# Side-chain requirements of a minibinder for an archaeal JAB domain

A tyrosine at the junction of a strand and a loop marks the binding site on this JAB domain-containing protein from Candidatus Woesearchaeota. Nearby, a helix presents both acidic and aliphatic side chains. All structures and binding effects described here are computed, and none has been measured.

Target sequence, possibly one domain of the protein: MLKPFSKVVLSSETAEDIAVLAAEAAPREFFSFVGGKVRDGVLRLDGLYYQQYYASEQFATVFHNLPMLNDCQATVHSHPGIARPSAADLHTFGKHGLVHFIIAKPYRIVDLRCFDKQGVPLAFSIERPLRKAY

Starting 94-residue minibinder: NDEIEEALKARYEKAFKRLEEDVKELEESDGDDDDEEDERLLSRISNKLKKLKKLIKQYEESGGDPQILQQILLLFRLIRGLMREFRMNMARRQ

Predicted structure:
Amino acid sequence: MLKPFSKVVLSSETAEDIAVLAAEAAPREFFSFVGGKVRDGVLRLDGLYYQQYYASEQFATVFHNLPMLNDCQATVHSHPGIARPSAADLHTFGKHGLVHFIIAKPYRIVDLRCFDKQGVPLAFSIERPLRKAY
Amino acid sequence: NDEIEEALKARYEKAFKRLEEDVKELEESDGDDDDEEDERLLSRISNKLKKLKKLIKQYEESGGDPQILQQILLLFRLIRGLMREFRMNMARRQ
């Protein structure tokens, strides 16, 4: 079965926002959904959709009622340690989304890592958002 | 509960007004500096502040939709984080 995409592109504004928010949340873990859709084999990601209804000591947990789940094809969360999925992360990855980002301390853009639903590392690129040309 | 709703509204209105004042103060402190990264950062802060104002209006129009409130809280944190980054950049130039 072919994947619905062969390329992942994260907007530079969203990557910058992730870094800011991960650092602000520390030492707590930051979690957010990331907006985006597949078009022409490219998963383009832009915008953060955060909902923290219940949080645990290990990660922020979001319980539903996202405005548009079909428009949120990725997640991101932060680790104080290694940017590698935990068992709890892998369980969450299987629930929703095509790709999942982890950003580890010191929470720079270069510290972002991308994974599929099974926690296998994926390549991605960072580009300026096309819709911000004013 | 009307008392809880009024208390929440007063809190985010006060927080938003304070944030607006802080952003204005940052804009005034930027002087005639030619640093393009600082100008980009101020533009990002200003644009997100406009989005926050719209979200607050949407929250009120929705009758207090908790998903919109979560987005409001996210934007508050983000703007404060960007302002901190701007202030740190200014401190490095001294």

In the starting model, binder helix 2 uses R40, R44 and K48 to form salt bridges with the target's E13, E16 and D17. On binder helix 3, L74 and L78 cover a patch formed by target V20, L21, L48 and the tyrosine, Y50. Binder Q67, Q70 and Q71 meet the adjoining strand and loops, and R84 pairs with target E24.

Each step mutates the best binder so far, called the parent, and is compared with it.

## Step 1: R40F and L78F

The R40F/L78F variant is predicted to leave the binder far less able to bind the target. In the parent, R40 pairs with target E16, and L78 rests against target D17, V20 and L21. The variant has no reliable placement, so its contacts are unknown. Lost charge and added bulk are both plausible causes, and the starting design is retained.

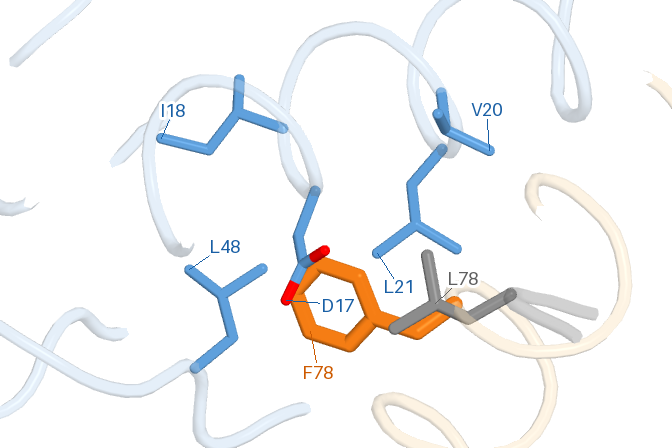
L78F laid onto the parent's pose near target D17, V20 and L21, with the old side chain gray, the new one orange and target residues blue. Throughout, dashed lines are the polar contacts of just the one model drawn; the text goes by what most predictions agree on, which may be fewer bonds.

## Step 2: E85R

Given E85R, predicted binding rises. The glutamate on helix 3 only grazes target V20, whereas the arginine lies against it, and binder R77 gains contact with target L21. Arginine's long aliphatic stem may cover the valine better, and its charge should suit this acidic helix. The variant becomes the parent.

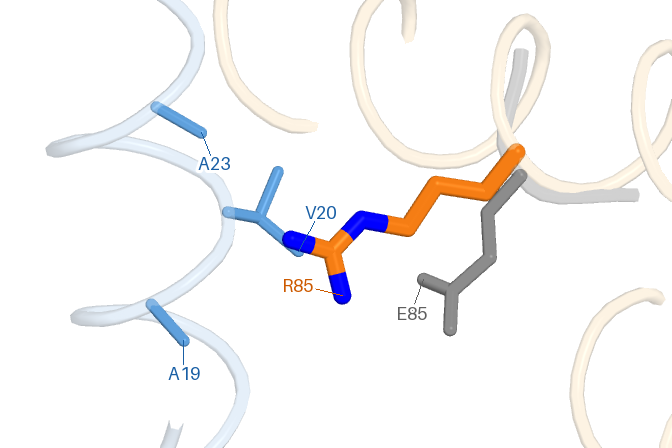
E85R beside target A19, V20 and A23.

## Step 3: Q71K and L78Y

The Q71K/L78Y variant is computed to bind much worse, and it is discarded. The parent's Q71 hydrogen-bonds to the backbone of target L48 and Y50 and contacts Y49. Lysine cannot both donate and accept hydrogen bonds as an amide does, and tyrosine may crowd the space L78 fills. With no dependable pose, neither explanation can be checked.

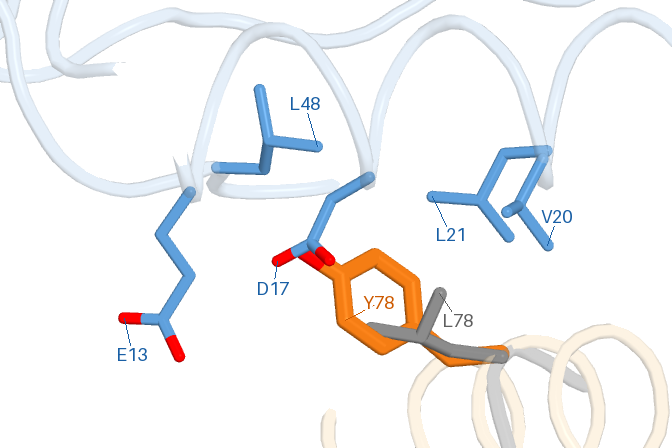
L78Y laid onto the parent's pose near target D17, V20 and L21.

## Step 4: G81L and R85S

G81L with R85S is expected to weaken binding. L81 reaches target V20 and E24, which glycine only brushed, but S85 gives up its hold on V20. Binder R77 replaces R84 as the partner of E24, L78 loses V20, and Q71 loses its bond to target L48. The added leucine may displace more than it contributes, and the parent stands.

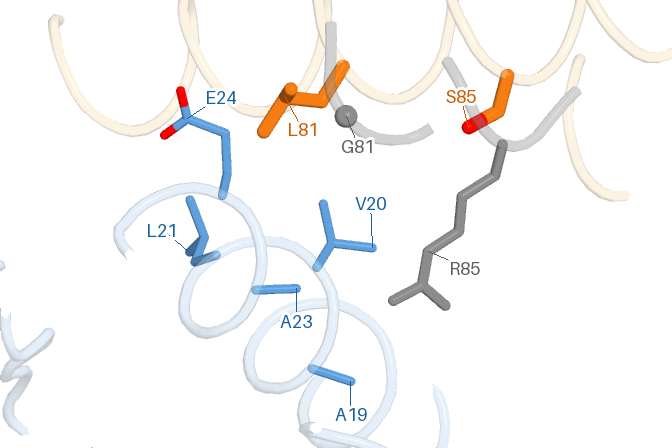
G81L and R85S near target V20, A23 and E24.

## Step 5: L41A and Q71I

Given L41A and Q71I, modelled binding drops sharply. Position 41, on helix 2, has no stable target contact in either form. Isoleucine at 71 cannot make the amide's backbone hydrogen bonds and only skims target Y50, and the binder shifts. Losing that anchor is the likelier cause, although L41A could disturb the binder's own fold. Neither mutation is kept.

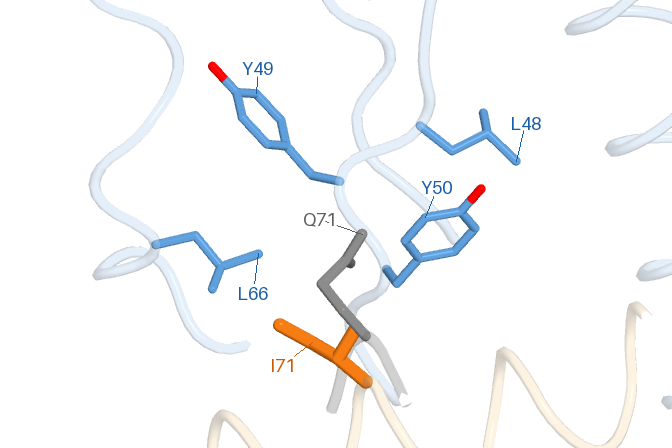
Q71I near target L48, Y49 and Y50.

## Step 6: R40L and R84H

The R40L/R84H variant is predicted to bind far worse and is rejected. The arginines' salt bridges to target E16 and E24 both disappear, and neither replacement holds a contact. Binder R77 pairs with E24 and leaves target L21, which apparently does not compensate for removing positive charge from both helices.

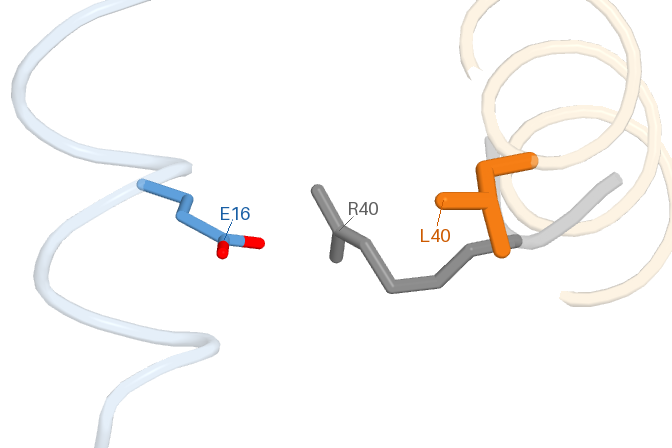
R40L beside target E16.

## Step 7: E37L and L74F

E37L with L74F is expected to leave the binder much less able to bind. Position 37 stays clear of the target. F74 keeps the leucine's contacts with target L21, L48 and Y50 and adds S32, but binder Q71 loses its bond to the Y50 backbone. The ring may pry this neighboring contact apart, though E37L could also contribute. The parent is unchanged.

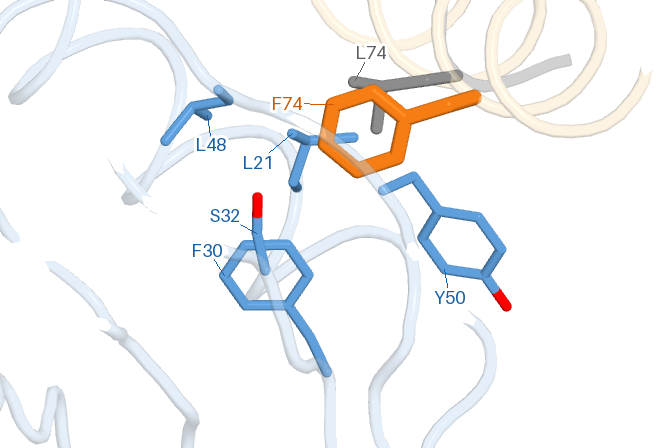
L74F among target L21, S32, L48 and Y50.

## Step 8: E37Y and Q71A

With E37Y and Q71A, predicted binding falls. Y37 newly touches and hydrogen-bonds to target E16, while A71 rests against target Y50 without the former backbone bonds. The pose moves, bringing binder R40 and R77 near the like-charged target R131 and R28. Binder L74, R77 and R85 also lose contact with target L48, L21 and V20, respectively. These losses seem to outweigh the new bond, and the pair is dropped.

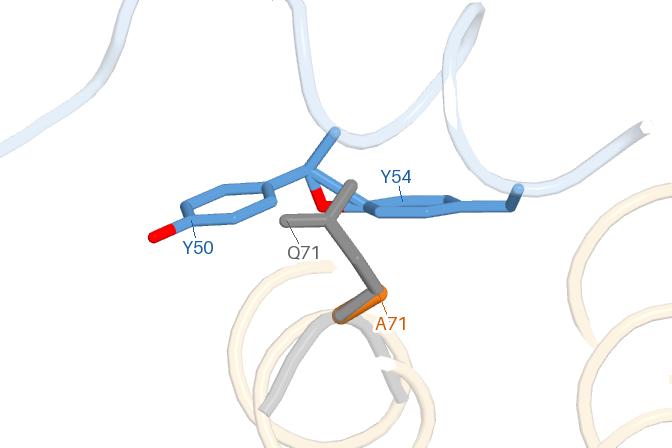
Q71A near target Y50 and Y54, with the old binder laid onto the new pose.

## Step 9: Q71N and L74M

The Q71N/L74M variant is predicted to bind better. The shorter amide at 71 gives up the bond to target L48, keeps the one to the Y50 backbone, and lies against Y49 and Y50. M74 retains target L21 and L48 and trades Y50 for Y49. Binder Q67 gains contact with target Q51 and a bond to the Q52 backbone. A compact amide and a flexible hydrophobe may together seat helix 3 more closely, and both carry forward.

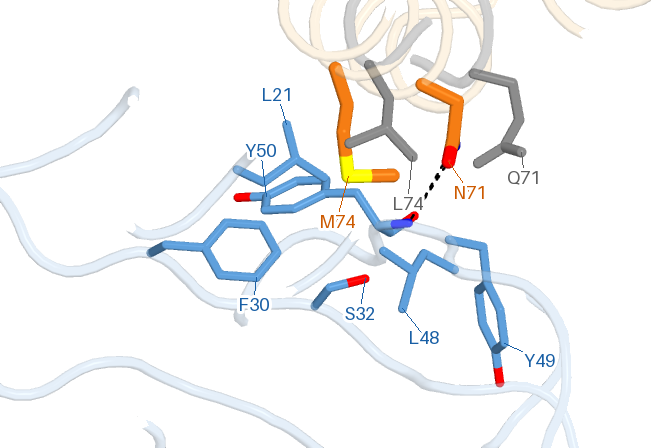
Q71N and L74M against target L21, L48, Y49 and Y50.

## Step 10: R85A

R85A alone is expected to make the binder less able to bind. Alanine is too short to maintain the arginine's contact with target V20, and it carries no charge. The result agrees with step 2, and R85 stays.

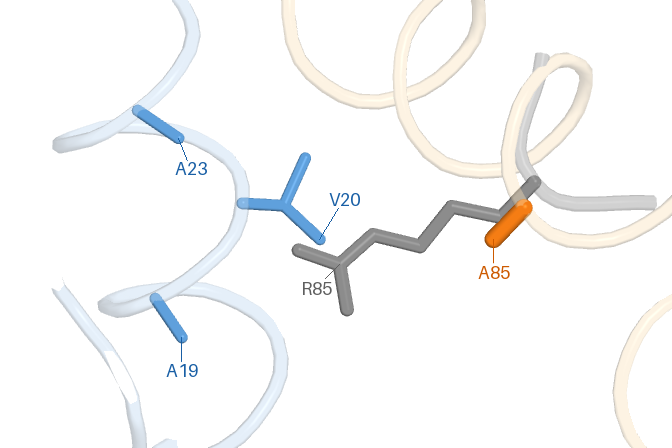
R85A near target A19, V20 and A23.

## Step 11: M74I and R85A

Given M74I and R85A, computed binding drops steeply, and no trustworthy pose emerges. Since R85A alone costs less, isoleucine probably adds to the damage. Its branch near the backbone may fit poorly where methionine extends between target L21, L48 and Y49. The parent is retained.

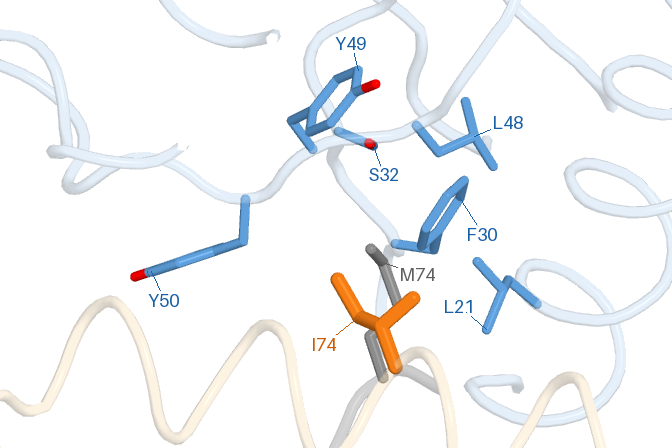
M74I near target L21, L48 and Y49.

## Step 12: M74F

The M74F variant is predicted to bind far worse. The ring keeps target L21 and L48 and exchanges Y49 for F30 and Y50, but the binder moves. Binder R40 meets target R128, while Q67 loses its bond to target Q52 and N71 no longer lies against Y50. This single mutation supports the inference from step 7 that a rigid ring here disrupts neighboring contacts. Methionine stays.

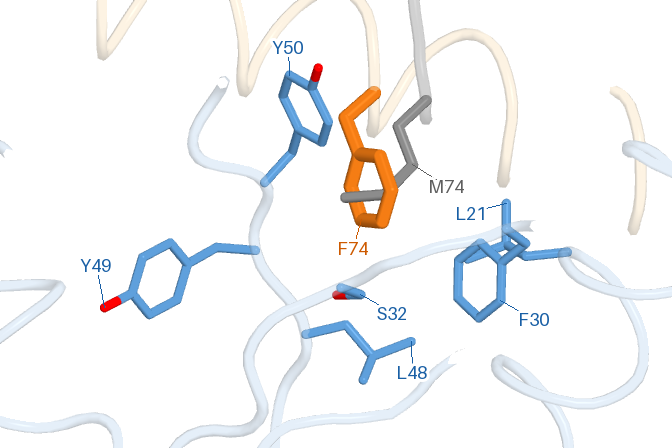
M74F among target L21, F30, L48 and Y50.

## Step 13: N71Q and R85M

N71Q with R85M is expected to impair binding severely. Q71 recovers its bond to the target L48 backbone, but the pose shifts and binder Q67 loses its contacts with target Q51 and Q52. M85 hardly reaches target V20, suggesting that a long side chain alone does not replace arginine. The two effects cannot be separated, and neither mutation is adopted.

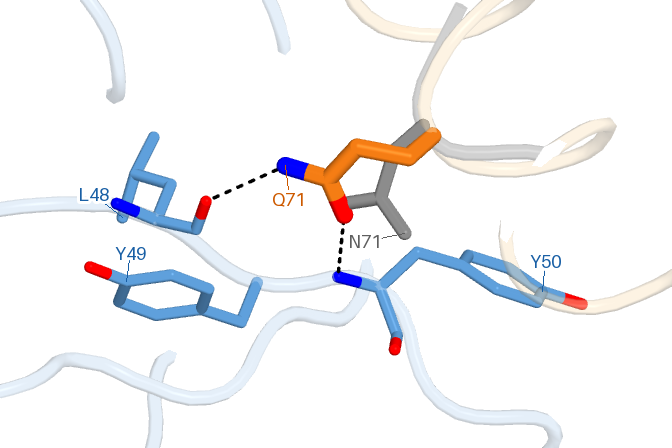
N71Q beside target L48, Y49 and Y50.

## Step 14: L78I

Given L78I, predicted binding falls sharply. Isoleucine still touches target D17 and L21 but loses V20. The two residues are isomers of similar hydrophobicity, so the position of the branch probably matters here. Leucine is retained.

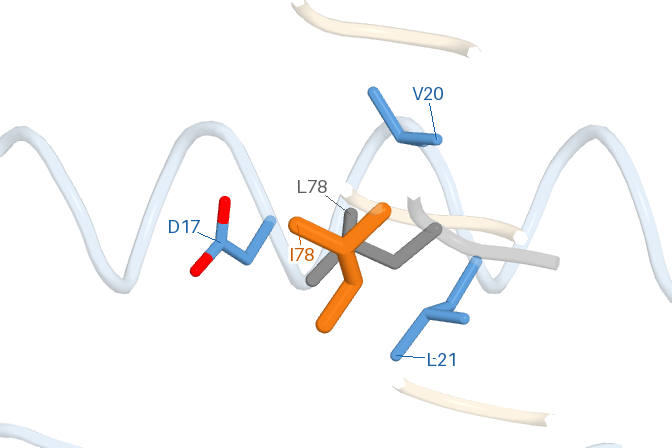
L78I against target D17, V20 and L21.

## Step 15: L78D and R85F

The L78D/R85F variant is computed to bind much worse, and its placement is unresolved. In the parent's pose, aspartate would bring negative charge against target D17 and the nonpolar V20 and L21. Phenylalanine also removes the arginine beside V20. Either could contribute, and both are discarded.

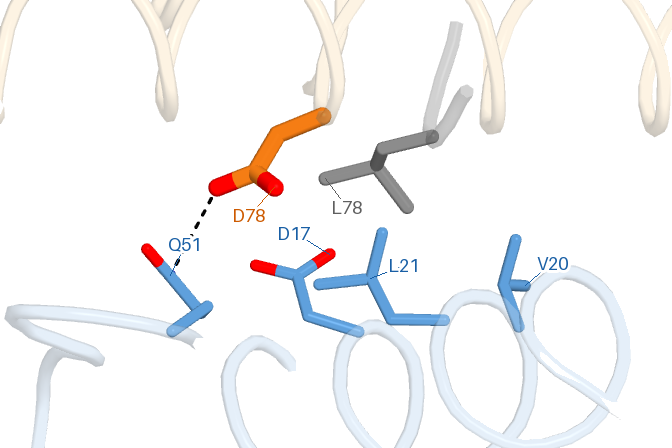
L78D near target D17, V20 and L21.

## Step 16: R84N

R84N is expected to reduce the binder's ability to bind. The short, neutral asparagine only grazes target E24, replacing a salt bridge. This single mutation suggests that the charge pair contributes, and R84 remains.

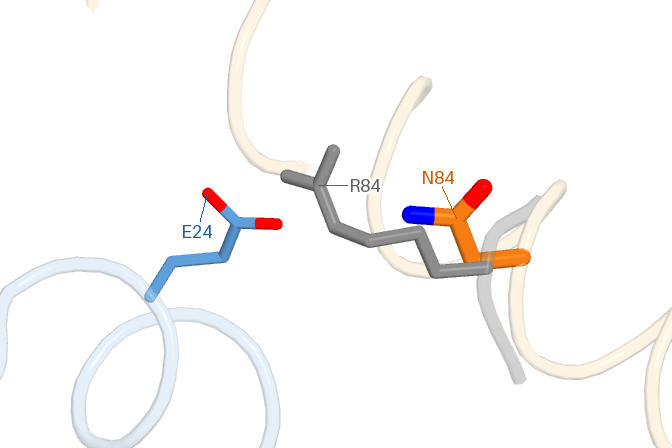
R84N beside target E24.

## Step 17: R40H and M74L

With R40H and M74L, modelled binding drops greatly. H40 touches and hydrogen-bonds to target E16 in place of the salt bridge. L74 keeps the methionine's partners and adds target Y50, yet the pose shifts and binder R44 no longer lies against E16. Leucine served at 74 in earlier parents, so lost charge is a plausible but unisolated cause. The parent stands.

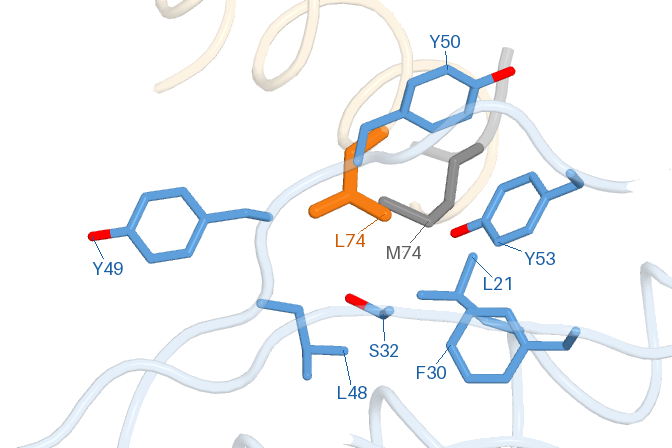
M74L among target L21, L48, Y49 and Y50.

## Step 18: R40Q and R77G

The R40Q/R77G variant is predicted to bind far worse and is set aside. Q40 loses the salt bridge to target E16 and merely brushes target R128, although binder K48 gains a bridge to target E13. Position 77 is only marginally in contact with target L21 and E24, before and after. Both mutations remove positive charge, and glycine may also loosen helix 3.

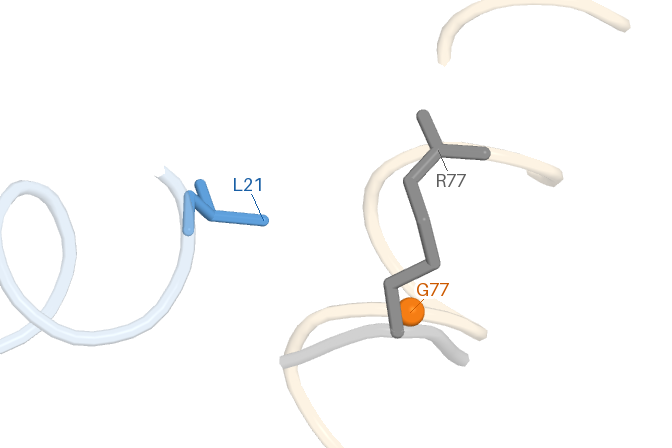
R77G near target L21.

## Step 19: Q67N and Q70G

Q67N with Q70G is expected to leave the binder better able to bind. N67 keeps the bond to the target Q52 backbone and the contact with L66, but releases Q51. G70 largely gives up contact with target Y50, and binder R77 approaches the like-charged target R28. The contacts do not explain the gain, though smaller side chains might ease crowding at the loop. Both mutations are kept.

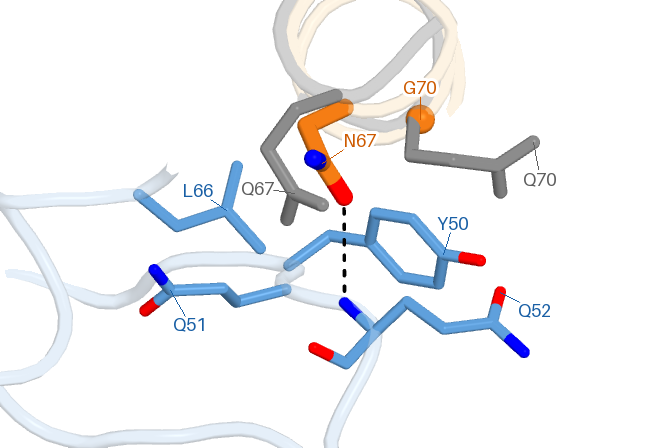
Q67N and Q70G near target Y50, Q51, Q52 and L66.

## The resulting design

The best design combines Q67N, Q70G, Q71N, L74M and E85R. It is predicted to bind far better than the starting design, with a confidently modelled interface.

Final sequence: NDEIEEALKARYEKAFKRLEEDVKELEESDGDDDDEEDERLLSRISNKLKKLKKLIKQYEESGGDPNILGNILMLFRLIRGLMRRFRMNMARRQ

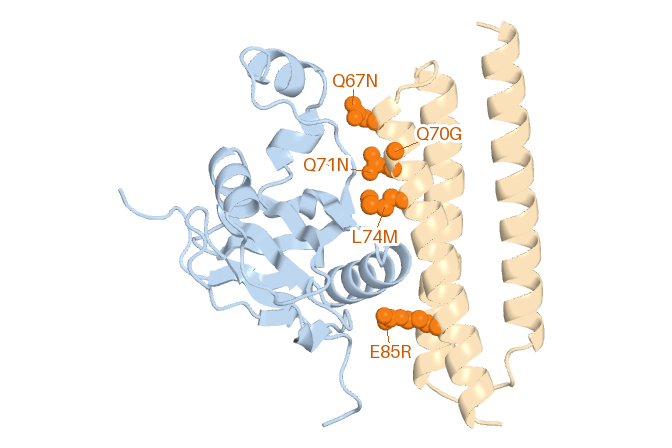
The final complex, with the target pale blue, the binder pale orange and side chains that differ from the start as orange spheres.

## What the target wants from a binder

The predictions favor positive charge facing the target's acidic helix. Binder R40, R44 and K48 engage target E16 and D17, and R84 pairs with target E24. Every variant lacking R40 is predicted to bind much worse, although each carries a second mutation. Arginine is also favored at 85, over glutamate and alanine, even though its contact with target V20 is not evident in the final model.

At the hydrophobic center, the models favor leucine at binder position 78, against target V20 and L21, and methionine or leucine at 74, against target L21 and L48. Along the loop, they favor amides at 67 and 71 that hydrogen-bond to the backbone of target Q52 and Y50. The best combination has asparagine at both, with methionine at 74 and glycine at 70.

The predictions argue against aromatic rings or isoleucine at 74 and 78, acidic residues at 78, and loss of the amide at 71. The evidence is clearest for M74F and L78I, each tested alone. Added contacts appear to be of little value when they displace the backbone hydrogen bonds and salt bridges that position the binder.